Mutational analysis of an antibody Fv against a thioredoxin-like [2Fe-2S] ferredoxin

The binder covers the last helix and acidic C-terminal tail of a thioredoxin-like [2Fe-2S] ferredoxin from Eubacteriales, along with a neighbouring strand and the end of an earlier helix. All structures and binding outcomes here are computational estimates, not measurements.

Target sequence: MIVTICIGSSCHLKGSREIVHTLESLIKEYKVEEQVQLTGSFCMGECVKGVCVKVDDKSYSLNPSNTKEFFMQEVLGGLEDECH

Starting Fv: VH: QVQLQQSDAELVKPGASVKISCKASGYFGPNTRMHWAKQKPEQGLEWIGYIIPYDGKTKYNEKFKGKATLTADKSSSTAYMQLNSLTSEDSAVYFCKRGPFEHWGQGTTLTVSS VL: DIQMTQSPASLSVSVGETVTITCRASENISIFLAWYQQKQGKSPQLLVYATSTLADGVPSRFSGSGSGTQYSLKINSLQSEDFGSYYCQHSYYGPSTFGGGTRLEIK

A model of the two together, with the target as the first chain:
């Protein structure tokens, strides 16, 4: 699973740094470092309502307050039924 | 935490069909799964399957293929399970759950009486 | 499909005792194991997720451990409210099967 976060200047002001730190901490806490690869990107499209994040081909709009629920439901939930 | 509300208990005759609902507060996105499980009286839990309400993708326990049909309405955050050709073996409590490591719903009791 | 073999099927124990319930998976399930407690007539309640992480509000006398194919739930110094049924469930891949359950009864 590849999780890509917008790290451009606009997304930095919307809290992408906090989101990255939270996801890094959660990946470590739940011991999924081997299953989840966290990457940054500068051009992910329009980040109008939040920070653009992708899980493989699926797009999300995040802020610091919804990052944990996203991780539990979309990252850990997405690892369910993975052939690995 | 997410709240799950399942439909009321059902009393039905053999050979009928029933549709059980599970409404969730707060779906998050495309990878969110709604799971279903069965528990017969004084017995263990059996996993039935899941649906991804975002795109309608389903996965079934082979034992329940043809017995259960999972659907969802993402606009109302509601998952449904239809059970067909009911027999007394289908009399059980049916639970729903959002995602991994979450609370189960309150359960829906199905009684199939001949 | 991944099979979960839970043991024992039942236990009769006294308040204050320590118990261990085990689940064996037919394949490696990594960290994707949860434990549930079920009281009679109630829905299953999450106790432990990701093998060892306690759910919110679960007393510290509960602990989960394991890796690969072998997993355990330990209950130290049993309380009267701990009697009921316990189930493991994997959420790795394929059908998310349950263990057969353990009924914990007061002696």
């Amino acid at each position: 699973m590849i999780v890509t976060i917008c790290i451009g200047s606009s997304c930095h002001l919307k809290g992408s740094r906090e989101i990255v730190h939270t996801l890094e901490s959660l990946i470590k806490e739940y011991k999924v470092e081997e299953q989840v690869q966290l990457t940054g990107s500068f051009c992910m499209g329009e980040c109008v309502k939040g920070v653009c994040v992708k899980v493989d081909d699926k797009s999300y709009s995040l802020n610091p307050s919804n990052t944990k629920e996203f991780f539990m439901q979309e990252v850990l939930g997405g690892l369910e039924d993975e052939c690995h | 935490q997410v709240q799950l509300q399942q439909s009321d208990a059902e009393l039905v005759k053999p050979g009928a069909s029933v549709k059980i609902s599970c409404k969730a507060s707060g779906y998050f996105g495309p990878n969110t799964r709604m799971h279903w499980a069965k528990q017969k009286p004084e017995q263990g839990l059996e996993w039935i399957g899941y649906i991804i309400p975002y795109d309608g993708k389903t996965k079934y326990n082979e034992k329940f293929k043809g017995k259960a049909t999972l659907t969802a309405d993402k606009s109302s955050s509601t998952a449904y399970m239809q059970l067909n050709s009911l027999t007394s073996e289908d009399s059980a409590v049916y639970f729903c759950k959002r995602g991994p490591f979450e609370h189960w719903g309150q359960g829906t009791t199905l009684t199939v009486s001949s | 499909d991944i099979q979960m073999t839970q043991s024992p099927a039942s236990l009769s124990v006294s308040v204050g005792e320590t118990v261990t319930i085990t689940c064996r998976a037919s394949e490696n399930i990594s960290i994707f194991l949860a434990w549930y407690q079920q009281k009679q007539g109630k829905s299953p309640q999450l106790l432990v997720y990701a093998t060892s992480t306690l759910a919110d509000g679960v007393p510290s006398r509960f602990s989960g451990s394991g890796s690969g194919t072998q997993y355990s739930l330990k209950i130290n110094s049993l309380q009267s409210e701990d009697f009921g049924s316990y189930y493991c469930q994997h959420s790795y891949y394929g059908p998310s099967t349950f263990g057969g359950g353990t009924r914990l009864e007061i002696k």

Binder residues are marked HC (heavy chain) or LC (light chain) and numbered sequentially along each chain. Each variant is built on, and compared with, the working design, meaning the best so far.

1. HC glycine 99 to aspartate is paired with LC tyrosine 92 to arginine. The glycine grazes target Gln73 and Glu80, while the tyrosine shares a backbone hydrogen bond with target Asp81. Predicted affinity decreases sharply. No reliable pose emerges, and neither mutation can be singled out as the cause.

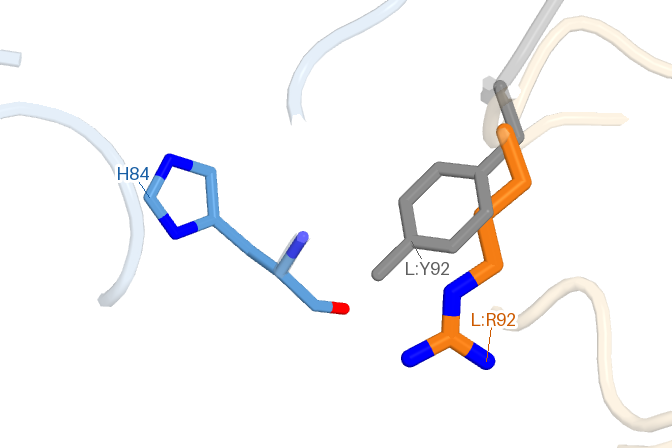
LC tyrosine 92 to arginine near target His84, overlaid on the earlier pose, with the old side chain gray, the new orange and the target blue. Each close-up shows one of several predicted models, with close polar atoms joined by dashes; only those that persist from model to model count as bonds in the text.

2. HC glycine 29 to asparagine alters a CDR-H1 residue whose backbone hydrogen-bonds to target Glu74. The variant comes out far behind in the prediction. It cannot be placed confidently on the target, perhaps because the loop needs a conformation that glycine adopts more easily than other residues.

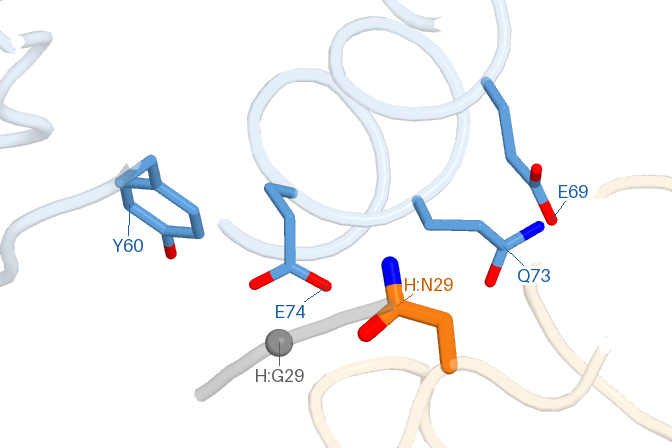
HC glycine 29 to asparagine, overlaid on the earlier pose beside target Gln73 and Glu74.

3. LC tyrosine 93 to leucine replaces a CDR-L3 ring resting against target Asp81. Predicted affinity is essentially unchanged, and the tyrosine stays. Leucine lies against target Glu82 and Cys83 instead, apparently an even trade along the tail.

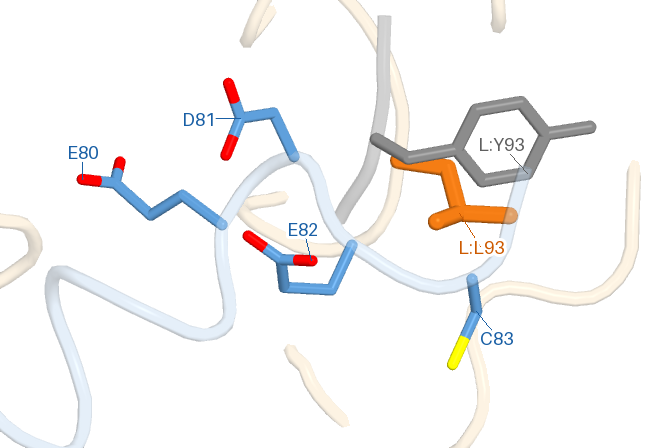
LC tyrosine 93 to leucine, with target Asp81, Glu82 and Cys83.

4. HC arginine 33 to lysine accompanies HC tyrosine 50 to phenylalanine. The CDR-H1 arginine hydrogen-bonds to the backbone of target Gly77 and Glu80; the CDR-H2 tyrosine touches and hydrogen-bonds to target Asp81. The pair outperforms in silico and enters the working design. Lysine keeps the backbone bonds and adds a salt bridge to target Glu82, while phenylalanine retains the packing without the hydrogen bond. Better charge pairing with the tail may explain the gain, though neither mutation is tested alone.

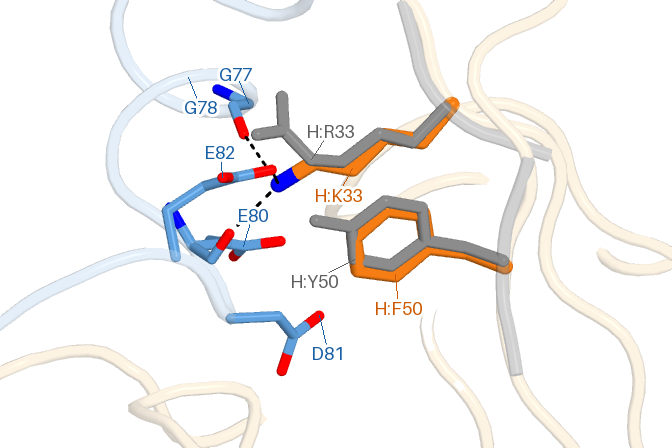
HC arginine 33 to lysine and tyrosine 50 to phenylalanine, with target Gly77, Glu80, Asp81 and Glu82.

5. HC glycine 29 to tyrosine puts a ring at a position that now only brushes target Glu74. The mutation is predicted to weaken binding greatly. As with asparagine, no dependable pose results, suggesting that losing glycine is itself costly.

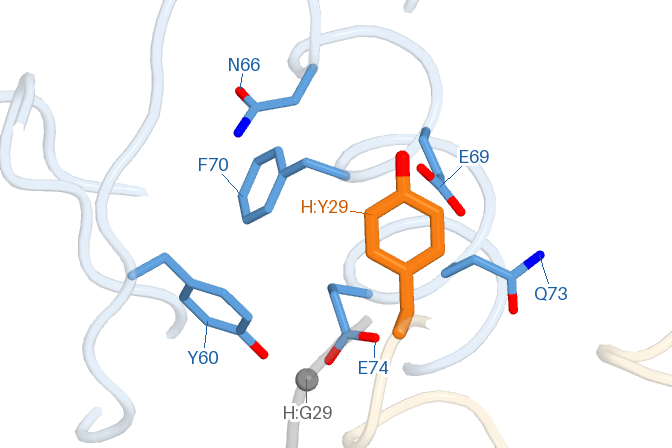
HC glycine 29 to tyrosine, overlaid on the earlier pose beside target Tyr60, Phe70 and Glu74.

6. HC proline 100 to leucine changes a CDR-H3 residue lying against target Gly77 and Glu80. Predicted affinity increases, and the mutation is carried forward. Leucine contacts target Met72, Leu76 and Glu80, and its backbone hydrogen-bonds to target Gln73. Its longer side chain probably suits the helix's hydrophobic patch, and replacing proline also frees a backbone NH.

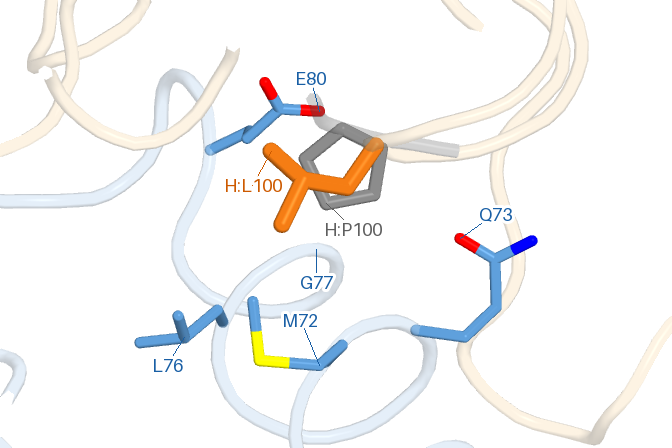
HC proline 100 to leucine, with target Met72, Gln73 and Leu76.

7. LC phenylalanine 32 to tyrosine adds a hydroxyl to a CDR-L1 ring nestled against target Leu79, Glu80 and Cys83. The variant is far inferior by the score. Tyrosine merely grazes target Val32, the binder shifts, and HC Pro30 and Asn31 lose hydrogen bonds to target Lys58 and Tyr60. The site probably lacks room or a polar partner for the hydroxyl.

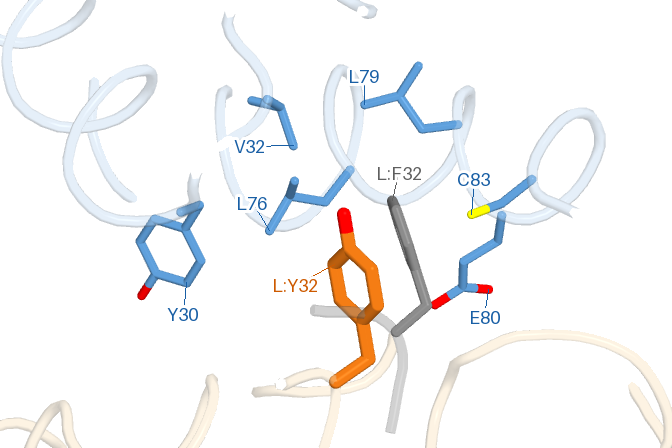
LC phenylalanine 32 to tyrosine, with target Val32, Leu79 and Cys83.

8. LC glycine 94 to alanine adds a methyl group where CDR-L3 lightly touches target Asp81. This variant comes out ahead in the prediction and becomes the working design. Alanine forms a backbone-to-backbone hydrogen bond with that aspartate, although LC Phe32 loses contact with target Glu80. The less flexible residue may steady the loop against the tail.

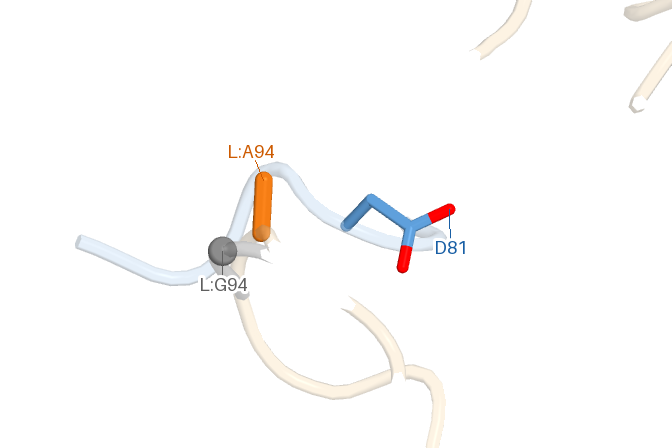
LC glycine 94 to alanine, with target Asp81.

9. LC tyrosine 93 to phenylalanine removes the hydroxyl from a ring now resting on target His84. The prediction is about level, so tyrosine is retained. Phenylalanine only skims target Asp81, Glu82 and Cys83, while LC Ser96 gains a backbone hydrogen bond to that aspartate. The hydroxyl appears dispensable.

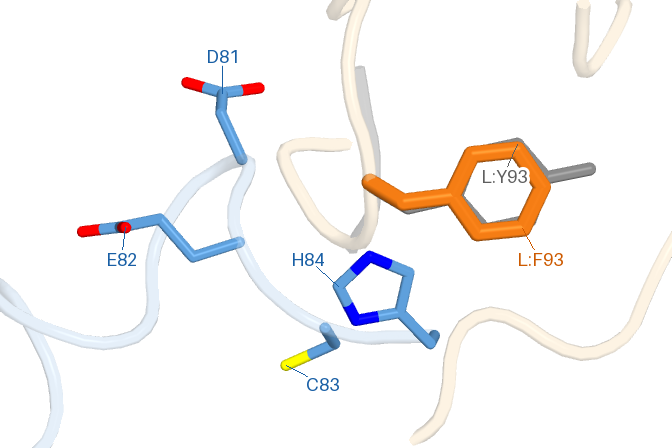
LC tyrosine 93 to phenylalanine, with target Asp81 through His84.

10. HC lysine 33 to tyrosine is combined with LC serine 91 to asparagine. The lysine bonds to the backbone of target Gly77, Gly78 and Glu80 and pairs with Glu82; the serine hydrogen-bonds to target Glu80 and, through its backbone, Asp81. The variant underperforms severely in silico, yielding no trustworthy pose. Lost charge or crowding around the tail could each be responsible.

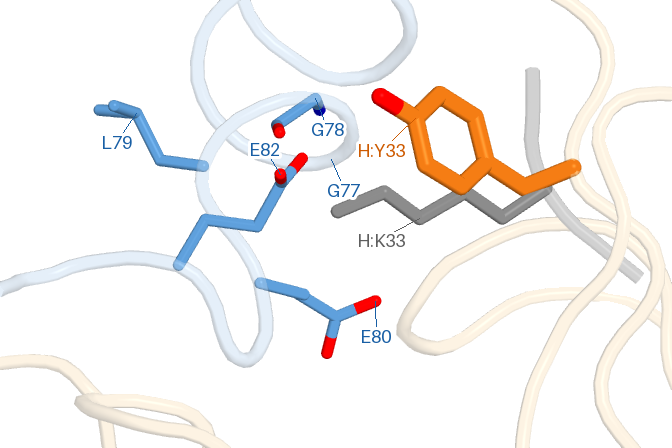
HC lysine 33 to tyrosine, overlaid on the earlier pose beside target Gly77, Gly78, Glu80 and Glu82.

11. HC leucine 100 to proline comes with HC phenylalanine 101 to leucine. Both outgoing residues contact target Met72 and Gln73, and the leucine also reaches Leu76 and Glu80. Predicted affinity decreases. Proline meets target Gln73 and Gly77, the new leucine keeps only Met72, and HC His35 loses its bond to target Glu80. Variant 6 suggests that restoring proline contributes, leaving the other mutation's share unknown.

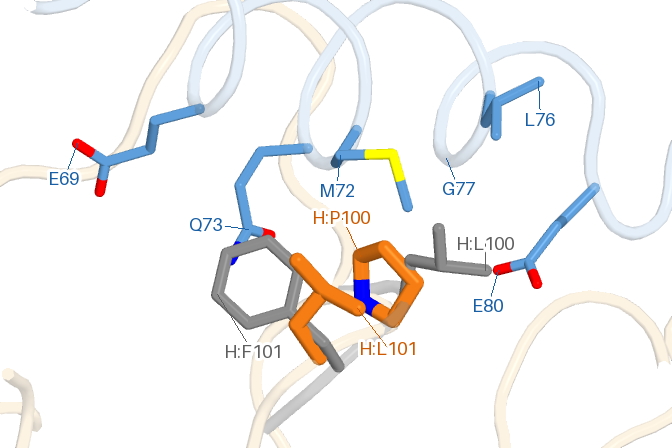
HC leucine 100 to proline and phenylalanine 101 to leucine, with target Met72, Gln73 and Leu76.

12. HC histidine 35 to phenylalanine is made alongside HC aspartate 55 to threonine. The histidine hydrogen-bonds to target Glu80, and the aspartate forms a salt bridge with target Lys58. Together the mutations are predicted to weaken binding drastically. No convincing pose remains; plausibly, both charged target residues lose useful partners, but the effects cannot be separated.

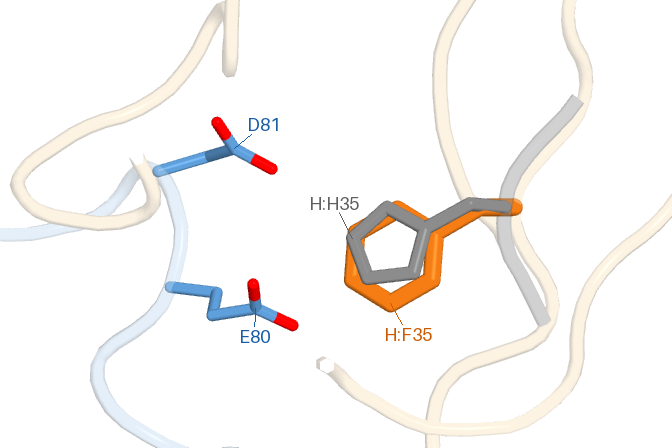
HC histidine 35 to phenylalanine, overlaid on the earlier pose beside target Glu80 and Asp81.

13. LC threonine 53 to arginine joins LC serine 91 to proline. The threonine hydrogen-bonds to target Tyr30, and the serine to target Glu80 and Asp81. By the score, the result is greatly inferior. In a shifted pose, arginine pairs with target Glu29 but approaches the like-charged Lys68, while proline scarcely reaches Glu80. The new salt bridges apparently cannot offset the lost hydrogen bonds, although either mutation could drive the decline.

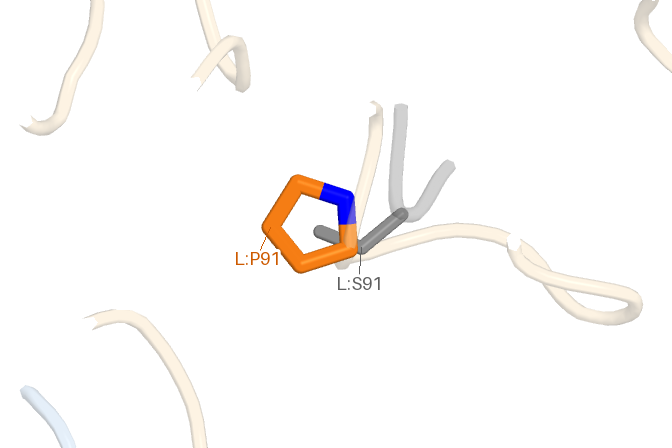
LC serine 91 to proline, with the earlier binder overlaid on the variant's pose.

14. HC glycine 29 to arginine introduces a positive charge where there is only glancing contact with target Glu74. The variant comes out behind in the prediction. Arginine forms a salt bridge with target Glu69 and a hydrogen bond with Gln73, but HC Asn31 and Thr32 lose bonds to target Tyr60 and Glu74. Replacing glycine may again disturb the loop, with the new contacts partly compensating.

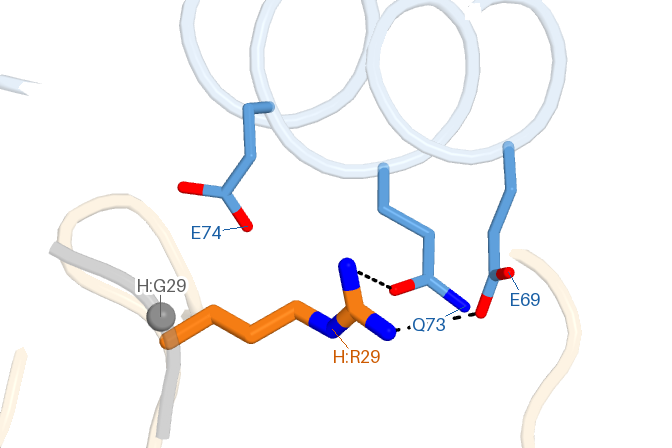
HC glycine 29 to arginine, with target Glu69, Gln73 and Glu74.

15. HC asparagine 31 to histidine is coupled with LC tyrosine 93 to arginine. The asparagine hydrogen-bonds with target Lys58, Tyr60 and Glu74, and the tyrosine lies against target His84. Predicted affinity decreases steeply. Histidine keeps bonds to target Tyr60 and Glu74 but not Lys58, arginine hardly meets the tail, and HC Lys33 loses its salt bridge to target Glu82. A disrupted CDR-H1 network is one plausible cause, but the arginine may also contribute.

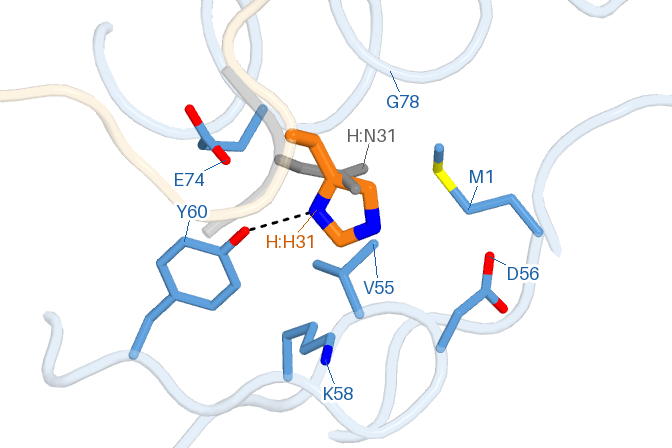
HC asparagine 31 to histidine, with target Val55, Lys58, Tyr60 and Glu74.

The best design overall is variant 8, which carries the new residues HC Lys33, Phe50 and Leu100 and LC Ala94. Its interface is confidently modelled, and it is far superior to the starting Fv by the score.

Final Fv: VH: QVQLQQSDAELVKPGASVKISCKASGYFGPNTKMHWAKQKPEQGLEWIGFIIPYDGKTKYNEKFKGKATLTADKSSSTAYMQLNSLTSEDSAVYFCKRGLFEHWGQGTTLTVSS VL: DIQMTQSPASLSVSVGETVTITCRASENISIFLAWYQQKQGKSPQLLVYATSTLADGVPSRFSGSGSGTQYSLKINSLQSEDFGSYYCQHSYYAPSTFGGGTRLEIK

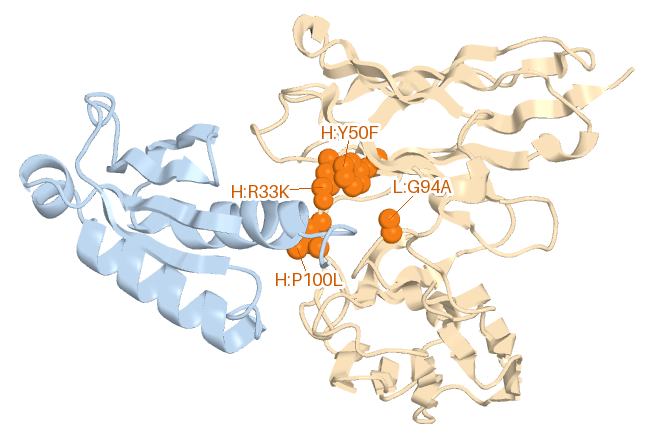
The final complex, with the target pale blue, the binder pale orange and the mutated side chains as orange spheres.

The predictions favor a binder that surrounds the target's acidic tail with positive charge and hydrogen bonds. HC Lys33 reaches target Glu82 and the preceding backbone, HC His35 and LC Ser91 offer polar groups to target Glu80, and the aromatic HC Phe50 and small LC Ala94 meet target Asp81. Nonpolar side chains are preferred nearby: HC Leu100 against target Met72 and Leu76, and LC Phe32 against target Val32, Leu79 and Cys83. At the strand, polar HC Asn31 and acidic HC Asp55 engage target Lys58, although their importance, like that of HC His35 and LC Ser91, is inferred only from paired mutations.

LC position 93 accepts tyrosine, leucine or phenylalanine about equally. The predictions disfavor replacing HC Gly29, adding a hydroxyl to LC Phe32, placing proline at HC position 100, and gaining salt bridges at the expense of established hydrogen bonds.